# Mutating a minibinder against RuvC

The target is the crossover junction endodeoxyribonuclease RuvC from the FCB group.

Target sequence: MVVLGIDPGGSSTGFALLRSDRGSIDYIRSGAIRQSRNSSFAERLLAIHAGVAAILADGLVDEVAVEDVYQGVNPRTASRIGHVRGVVILAAAEAGVPVAEYPPNEVKSAVVGNGLASKDQVRFMVQRILSIGSRASTFDESDALAVAICHCHRSGTAAAR

Starting binder: MSKKEKKLKKLEKKLDFLEFQISFLNFLMIQVANAQWDLEKAMEKNGDSSSDEFKKLDKFLNFLLKFLTKSKKKVSKEYKKVEKKYKKVKKQ

Computed backbone of the complex, before any changes:
């Protein structure tokens, strides 16, 4: 099973691809879908949609995991993150790929065991758990990897017989 | 209970135990990685005066994490094997 994790927050949209085999989690790749500062917000949403659609285009992604909106930001930032998240969900739906959503504290709890862990600690834990050394060193990438790990753990333990 | 039902129940118990082992190994890996985090913070704070003992512990924690990773991969492979057999028997 191949999982696409998405972190919709910040100025960039982080993404991560993991292979999950019933608790065996292997790193495939990670990065960010860049958002041009010179583009309108609508143009940036189009770029995010195109980037996610491109990742999904080969049909190899089985499931998408997205982090829920973090309530601790100002209303304007929360609204913009919500629009980005909506575009990601739409791209997954167009590709016929199911989407799971996880609140930030659940993502942190799954990776660290502490729902209030710092971004530095999350990145550290992700790198150790996946045995990837210092790869995925941006917070956009490590946050996306954390979402994907959370999904792998949650879906792996709930798998039906 | 039929022979088929008894066989399925035995395979279900195996799958439950393997699933528990995977969850427990994941938990242990998180604990070891958290210990590595704490050690790295302690090493940054103490500088050169404590480096040999901290370096020995760091090497041990790295070994332990690798061992747990390998163990989890083995259990995951066994789970897939037993799951395949379960699905085959269920289709009868």
């Amino acid at each position: 099973m191949v999982v696409l994790g998405i972190d919709p927050g910040g100025s960039s949209t982080g993404f991560a691809l993991l292979r999950s085999d019933r608790g065996s989690i292997d790193y495939i790749r990670s990065g960010a879908i860049r958002q041009s500062r010179n583009s309108s917000f609508a143009e940036r949403l189009l770029a995010i949609h195109a980037g996610v659609a491109a990742i999904l285009a080969d049909g190899l992604v089985d499931e998408v995991a997205v982090e829920d909106v973090y309530q601790g930001v100002n209303p304007r930032t929360a609204s913009r993150i919500g629009h980005v998240r909506g575009v990601v969900i739409l791209a997954a739906a167009e590709a016929g790929v199911p989407v799971a959503e996880y609140p930030p504290n659940e993502v942190k709890s799954a990776v660290v065991g502490n729902g209030l862990a710092s971004k530095d600690q999350v990145r550290f834990m992700v790198q150790r758990i996946l045995s990837i050394g210092s790869r995925a060193s941006t917070f956009d990438e490590s946050d996306a990897l954390a979402v994907a790990i959370c999904h792998c753990h949650r879906s792996g333990t709930a798998a039906a017989r | 209970m039929s022979k088929k039902e008894k066989k399925l129940k035995k395979l279900e118990k195996k799958l439950d135990f393997l699933e528990f082992q995977i969850s427990f190994l994941n938990f242990l890996m998180i604990q070891v990685a958290n210990a590595q985090w704490d050690l790295e913070k302690a090493m940054e704070k103490n500088g050169d005066s404590s480096s040999d003992e901290f370096k020995k512990l760091d090497k041990f924690l790295n070994f332990l994490l690798k061992f747990l990773t390998k163990s989890k991969k083995k259990v995951s492979k066994e789970y897939k094997k037993v799951e395949k057999k379960y699905k085959k028997v269920k289709k009868q």

All structures and binding outcomes here are computed predictions, and none comes from an experiment.

## L15F/E19L/A33G/N34S

Problem: How does L15F/E19L/A33G/N34S, in binder helix 1, compare with the reference, initially the starting design?

Solution: Predicted affinity falls sharply. Binder N34 hydrogen-bonds to target Q121 and the V112 backbone, and the shorter serine loses both bonds. G33 and S34 only graze target M125, while F15 loses target R161. L19's new contact with target A159 apparently cannot compensate.

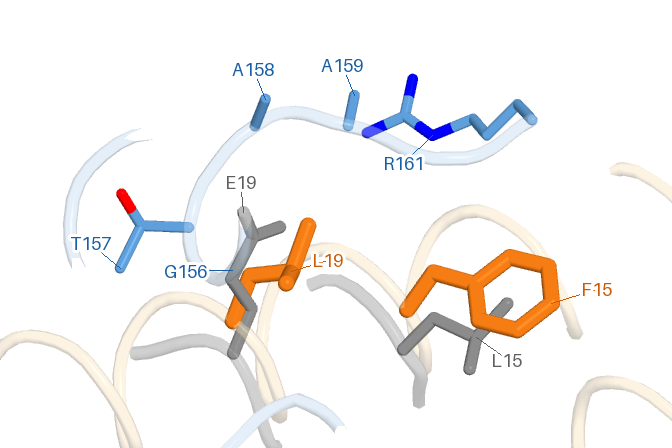
Binder E19L and L15F near target G156 to R161, with old side chains gray, new ones orange and target residues blue. In every panel, a dashed line is a polar contact in that particular model; a bond that most other predictions lack is treated as absent in the text.

## D16Q/E19N/N34L/E83Y

Problem: What does D16Q/E19N/N34L/E83Y do?

Solution: It is predicted to destabilize the complex greatly. L34 still meets target M125, but its hydrocarbon side chain cannot hydrogen-bond. Neutralizing binder D16 and E83 also removes salt bridges to target R161 and R22, so several polar losses may share the blame.

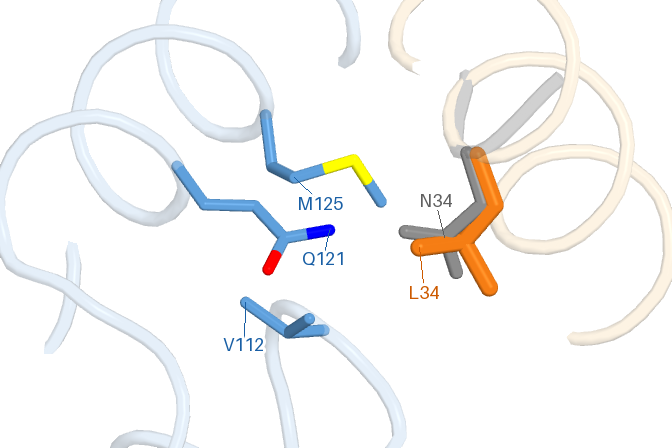
N34L beside target V112, Q121 and M125.

## E12A/D16A/L65K/K73R

Problem: How does E12A/D16A/L65K/K73R, spanning both helices, fare?

Solution: Predicted affinity decreases steeply. A16 gives up the salt bridge to target R161. K65 trades leucine's packing against target R128 for a hydrogen bond to target S131, and its positive charge may sit poorly near that arginine.

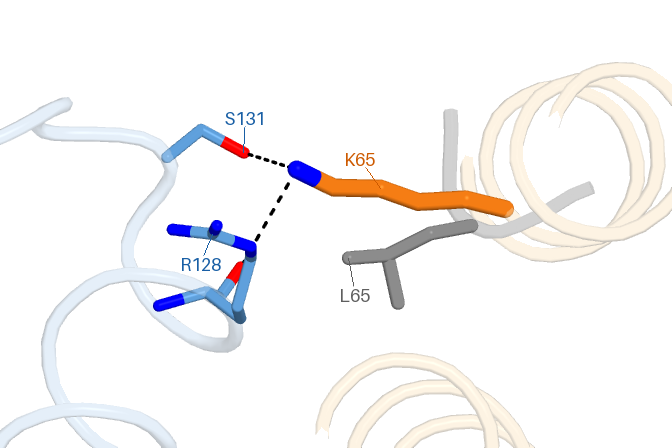
L65K with target R128 and S131.

## L15D/A33Y/N34W/Y79W

Problem: What follows from L15D/A33Y/N34W/Y79W?

Solution: Predicted affinity falls, despite new contacts. D15 pairs with target R161, and Y33 reaches target R128 and I129. W34 keeps a hydrogen bond to target V112 but loses the one to Q121, and binder L65 leaves target R128. The larger rings may crowd this patch.

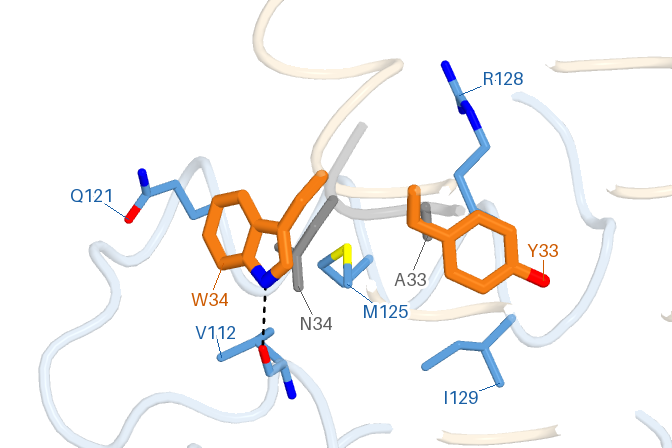
N34W and A33Y against target V112, Q121, M125, R128 and I129.

## K73T/S76Q

Problem: How does helix 2 respond to K73T/S76Q?

Solution: The pair is predicted to destabilize the complex. Binder S76 hydrogen-bonds to the backbone of target R22 and S24, whereas the longer glutamine merely brushes that region. K73 had little contact to lose, making serine's bonds the likelier cause.

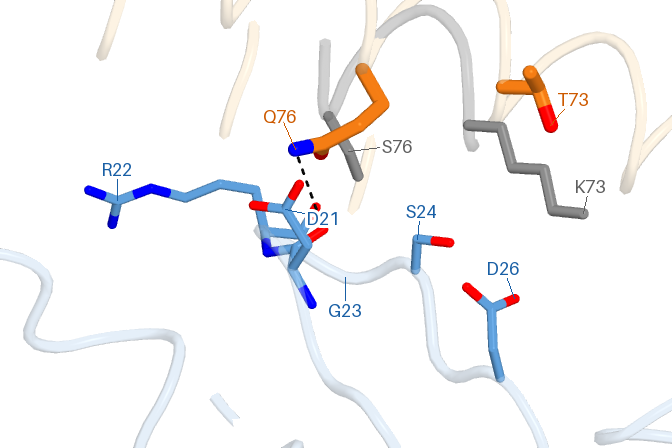
S76Q and K73T near target D21 to S24 and D26.

## W37F/Y79D

Problem: What is the effect of W37F/Y79D?

Solution: Predicted affinity barely moves. F37 keeps a ring against target Q121 and F124, though it loses D120. D79 gains a salt bridge to target R22 but sits near the like-charged target D21, and binder K80 and E83 lose their bridges. Gains and losses may cancel.

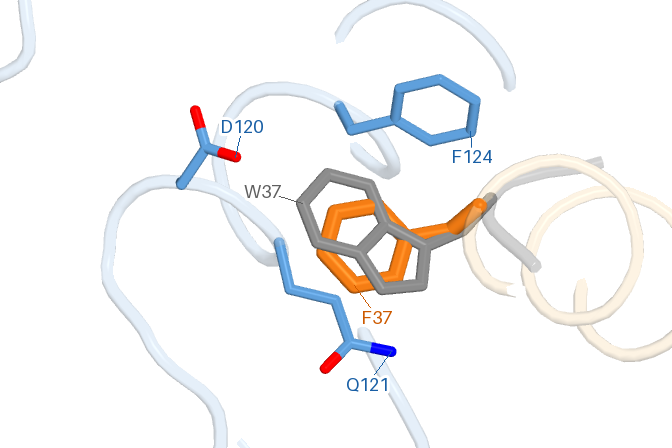
W37F beside target D120, Q121 and F124.

## W37N/K80N

Problem: What happens with W37N/K80N?

Solution: A large drop in affinity is predicted. The variant cannot be placed reliably, so its contacts are unknown. It removes the broad ring covering target F124 and the charge paired with target D21, and either could matter.

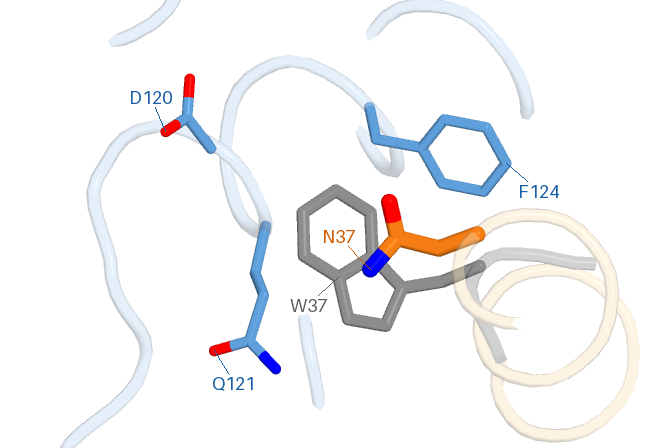
W37N with target D120, Q121 and F124.

## S23W/Y79F

Problem: Where does S23W/Y79F leave the design?

Solution: Predicted affinity is essentially unchanged. Binder position 23 makes no lasting contact with either side chain. F79 still rests against target R22, suggesting that tyrosine's hydroxyl is dispensable. Binder D16 loses its bridge to target R161 without evident cost.

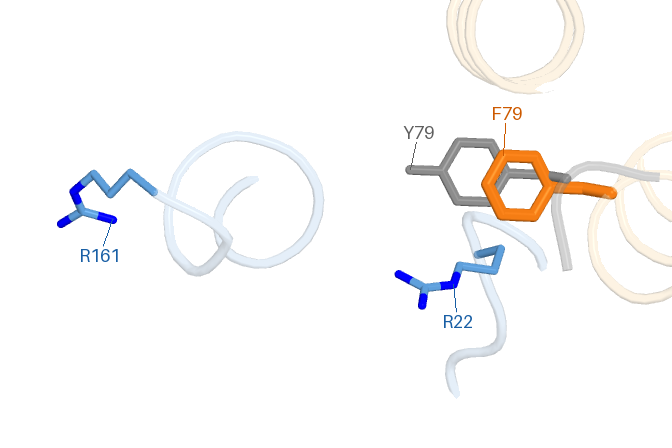
Y79F with target R22 and R161.

## D16Y/Q36Y

Problem: How does D16Y/Q36Y, in helix 1, perform?

Solution: Predicted affinity decreases. Y36 touches target R128 as well as F124, but Y16 loses the bridge to target R161. Since the previous variant tolerated losing that bridge, the contacts do not fully explain the decline.

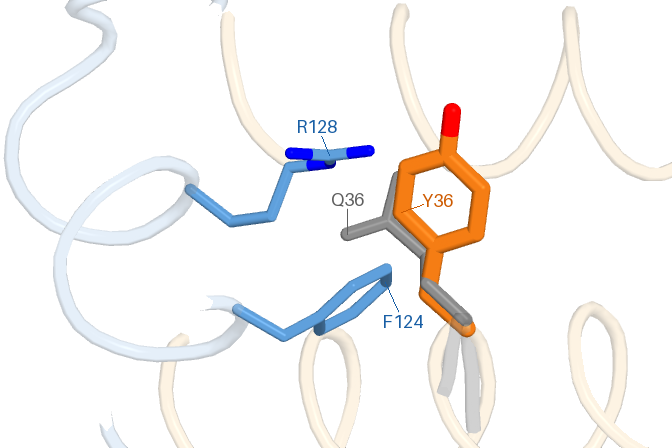
Q36Y beside target F124 and R128.

## E40L/L65V/S76P/Y86F

Problem: What comes of E40L/L65V/S76P/Y86F?

Solution: These mutations are predicted to destabilize the complex severely, and no dependable binding arrangement emerges. Proline lacks serine's hydroxyl and may distort helix 2. Binder E40 and L65, which meet target F124 and R128 in the reference, also change, so the cause is uncertain.

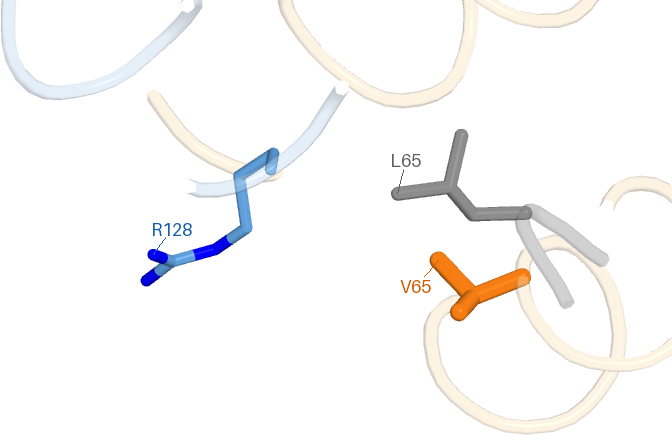
L65V near target R128, with the variant laid onto the reference's pose.

## A33N/E83D

Problem: What does A33N/E83D change?

Solution: Predicted affinity falls a long way. N33 still contacts target M125, but a polar amide may suit that greasy surface less than alanine does. Binder L65 loses target R128, and the shorter D83 no longer reaches target R22 in this model.

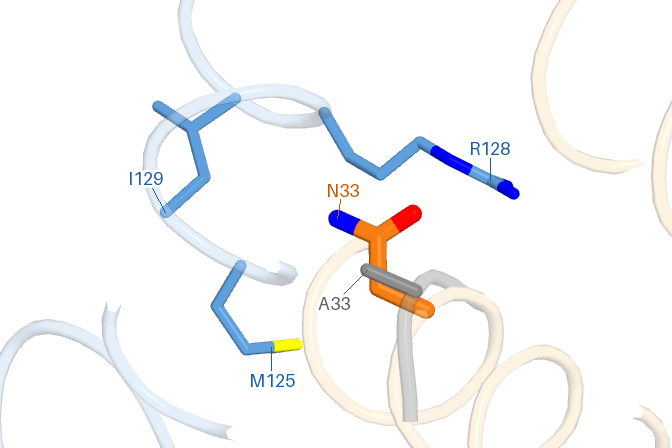
A33N with target M125, R128 and I129.

## I22V/Y79W

Problem: How does I22V/Y79W, one mutation per helix, compare?

Solution: Predicted affinity rises, and this variant becomes the reference. Binder V22 settles against target G23, which isoleucine only skimmed. W79 lies against target R22, now joined by binder S76. A smaller side chain may fit the loop better while the broad ring suits arginine's flat charged group, though neither mutation is tested alone.

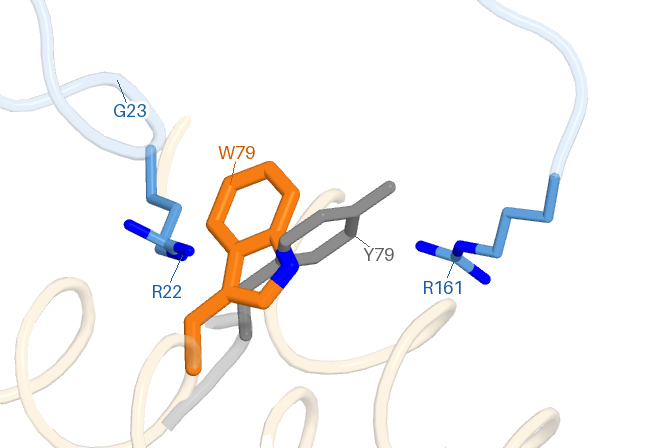
Y79W with target R22, G23 and R161.

## L15I/M29Q/K55L/W79L

Problem: What does L15I/M29Q/K55L/W79L do to the new reference?

Solution: Predicted affinity stays about level, and the mutations are not kept. I15 loses target R161, Q29 remains at the fringe of target I129, and L55 has no stable partner. L79 still meets target R22, so a ring may not be essential there.

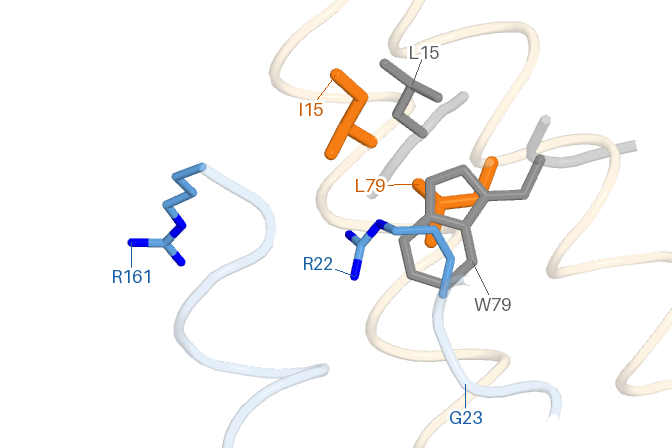
W79L and L15I with target R22, G23 and R161.

## I30R/L65G

Problem: What results from I30R/L65G?

Solution: The pair is predicted to destabilize the complex strongly. Binder I30 lies against target V112 and M125. Arginine shifts to target V111, V112 and G113, leaving M125 and bringing charge to a largely hydrophobic patch. G65 loses target R128 and may loosen helix 2.

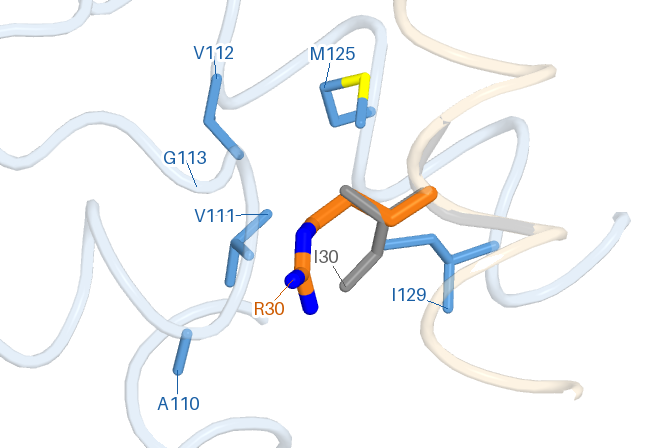
I30R near target A110 to G113, M125 and I129.

## E12R/Q36R/K80M/E83D

Problem: How does E12R/Q36R/K80M/E83D fare?

Solution: Predicted affinity decreases greatly. R36 keeps contact with target F124 but probably repels the nearby target R128. Binder D16 and D83 lack the reference's bridges to target R161 and R22, and a new bridge from binder E19 to target R22 seems insufficient.

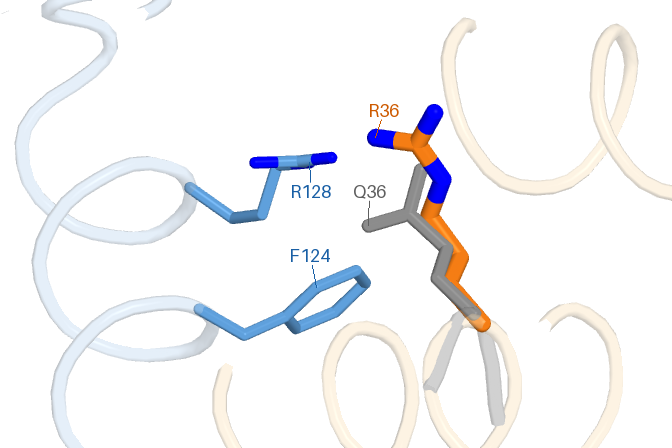
Q36R beside target F124 and R128.

## L15I/M29Q/K72I/E83D

Problem: What is the outcome of L15I/M29Q/K72I/E83D?

Solution: Predicted affinity increases, and all four mutations are kept. I72 rests against target S24 and Q29 against target I129, both previously glancing contacts, while I15 only grazes target R161. D83 here packs against and bridges to target R22, and binder N26 gains a hydrogen bond to the target G23 backbone.

L15I/M29Q appeared earlier in a neutral variant, and E83D in two with much lower predicted affinity. K72I is thus a plausible contributor, but its effect is not isolated.

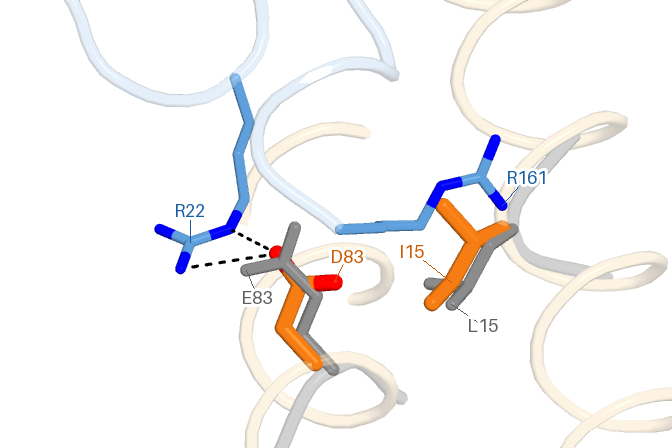
E83D and L15I with target R22 and R161.

## What the target wants

The best design is L15I/I22V/M29Q/K72I/Y79W/E83D, with predicted affinity far above the start and a confidently modelled interface.

Final binder: MSKKEKKLKKLEKKIDFLEFQVSFLNFLQIQVANAQWDLEKAMEKNGDSSSDEFKKLDKFLNFLLKFLTKSIKKVSKEWKKVDKKYKKVKKQ

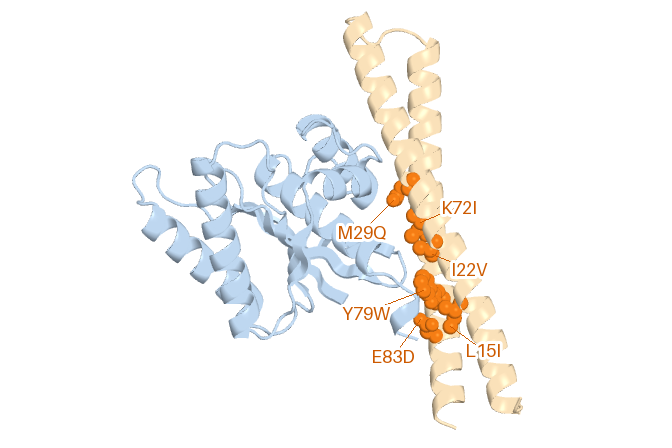
The final complex, with the target pale blue, the binder pale orange and side chains that differ from the start as orange spheres.

The predictions favor preserving two contact areas, although combined mutations make each position's role an inference. Against target V112, Q121, F124, M125 and R128, they favor hydrophobic I30, small A33, hydrogen-bonding N34, an aromatic ring at 37 and leucine at 65.

Around target D21 to S24, they favor compact V22, nonpolar I72 and a small hydrogen-bonding serine at 76. Target R22 is best served by a broad side chain such as W79, though others are tolerated, and an acid at 83 that reaches it. Binder D16 adds a bridge to target R161, seemingly helpful but not essential.

The predictions argue against positive charge at binder positions 30, 36 and 65, glycine at 33 or 65, bulk or proline at 76, and losing N34's hydrogen bonds or the ring at 37. Extra contacts alone do not ensure higher predicted affinity.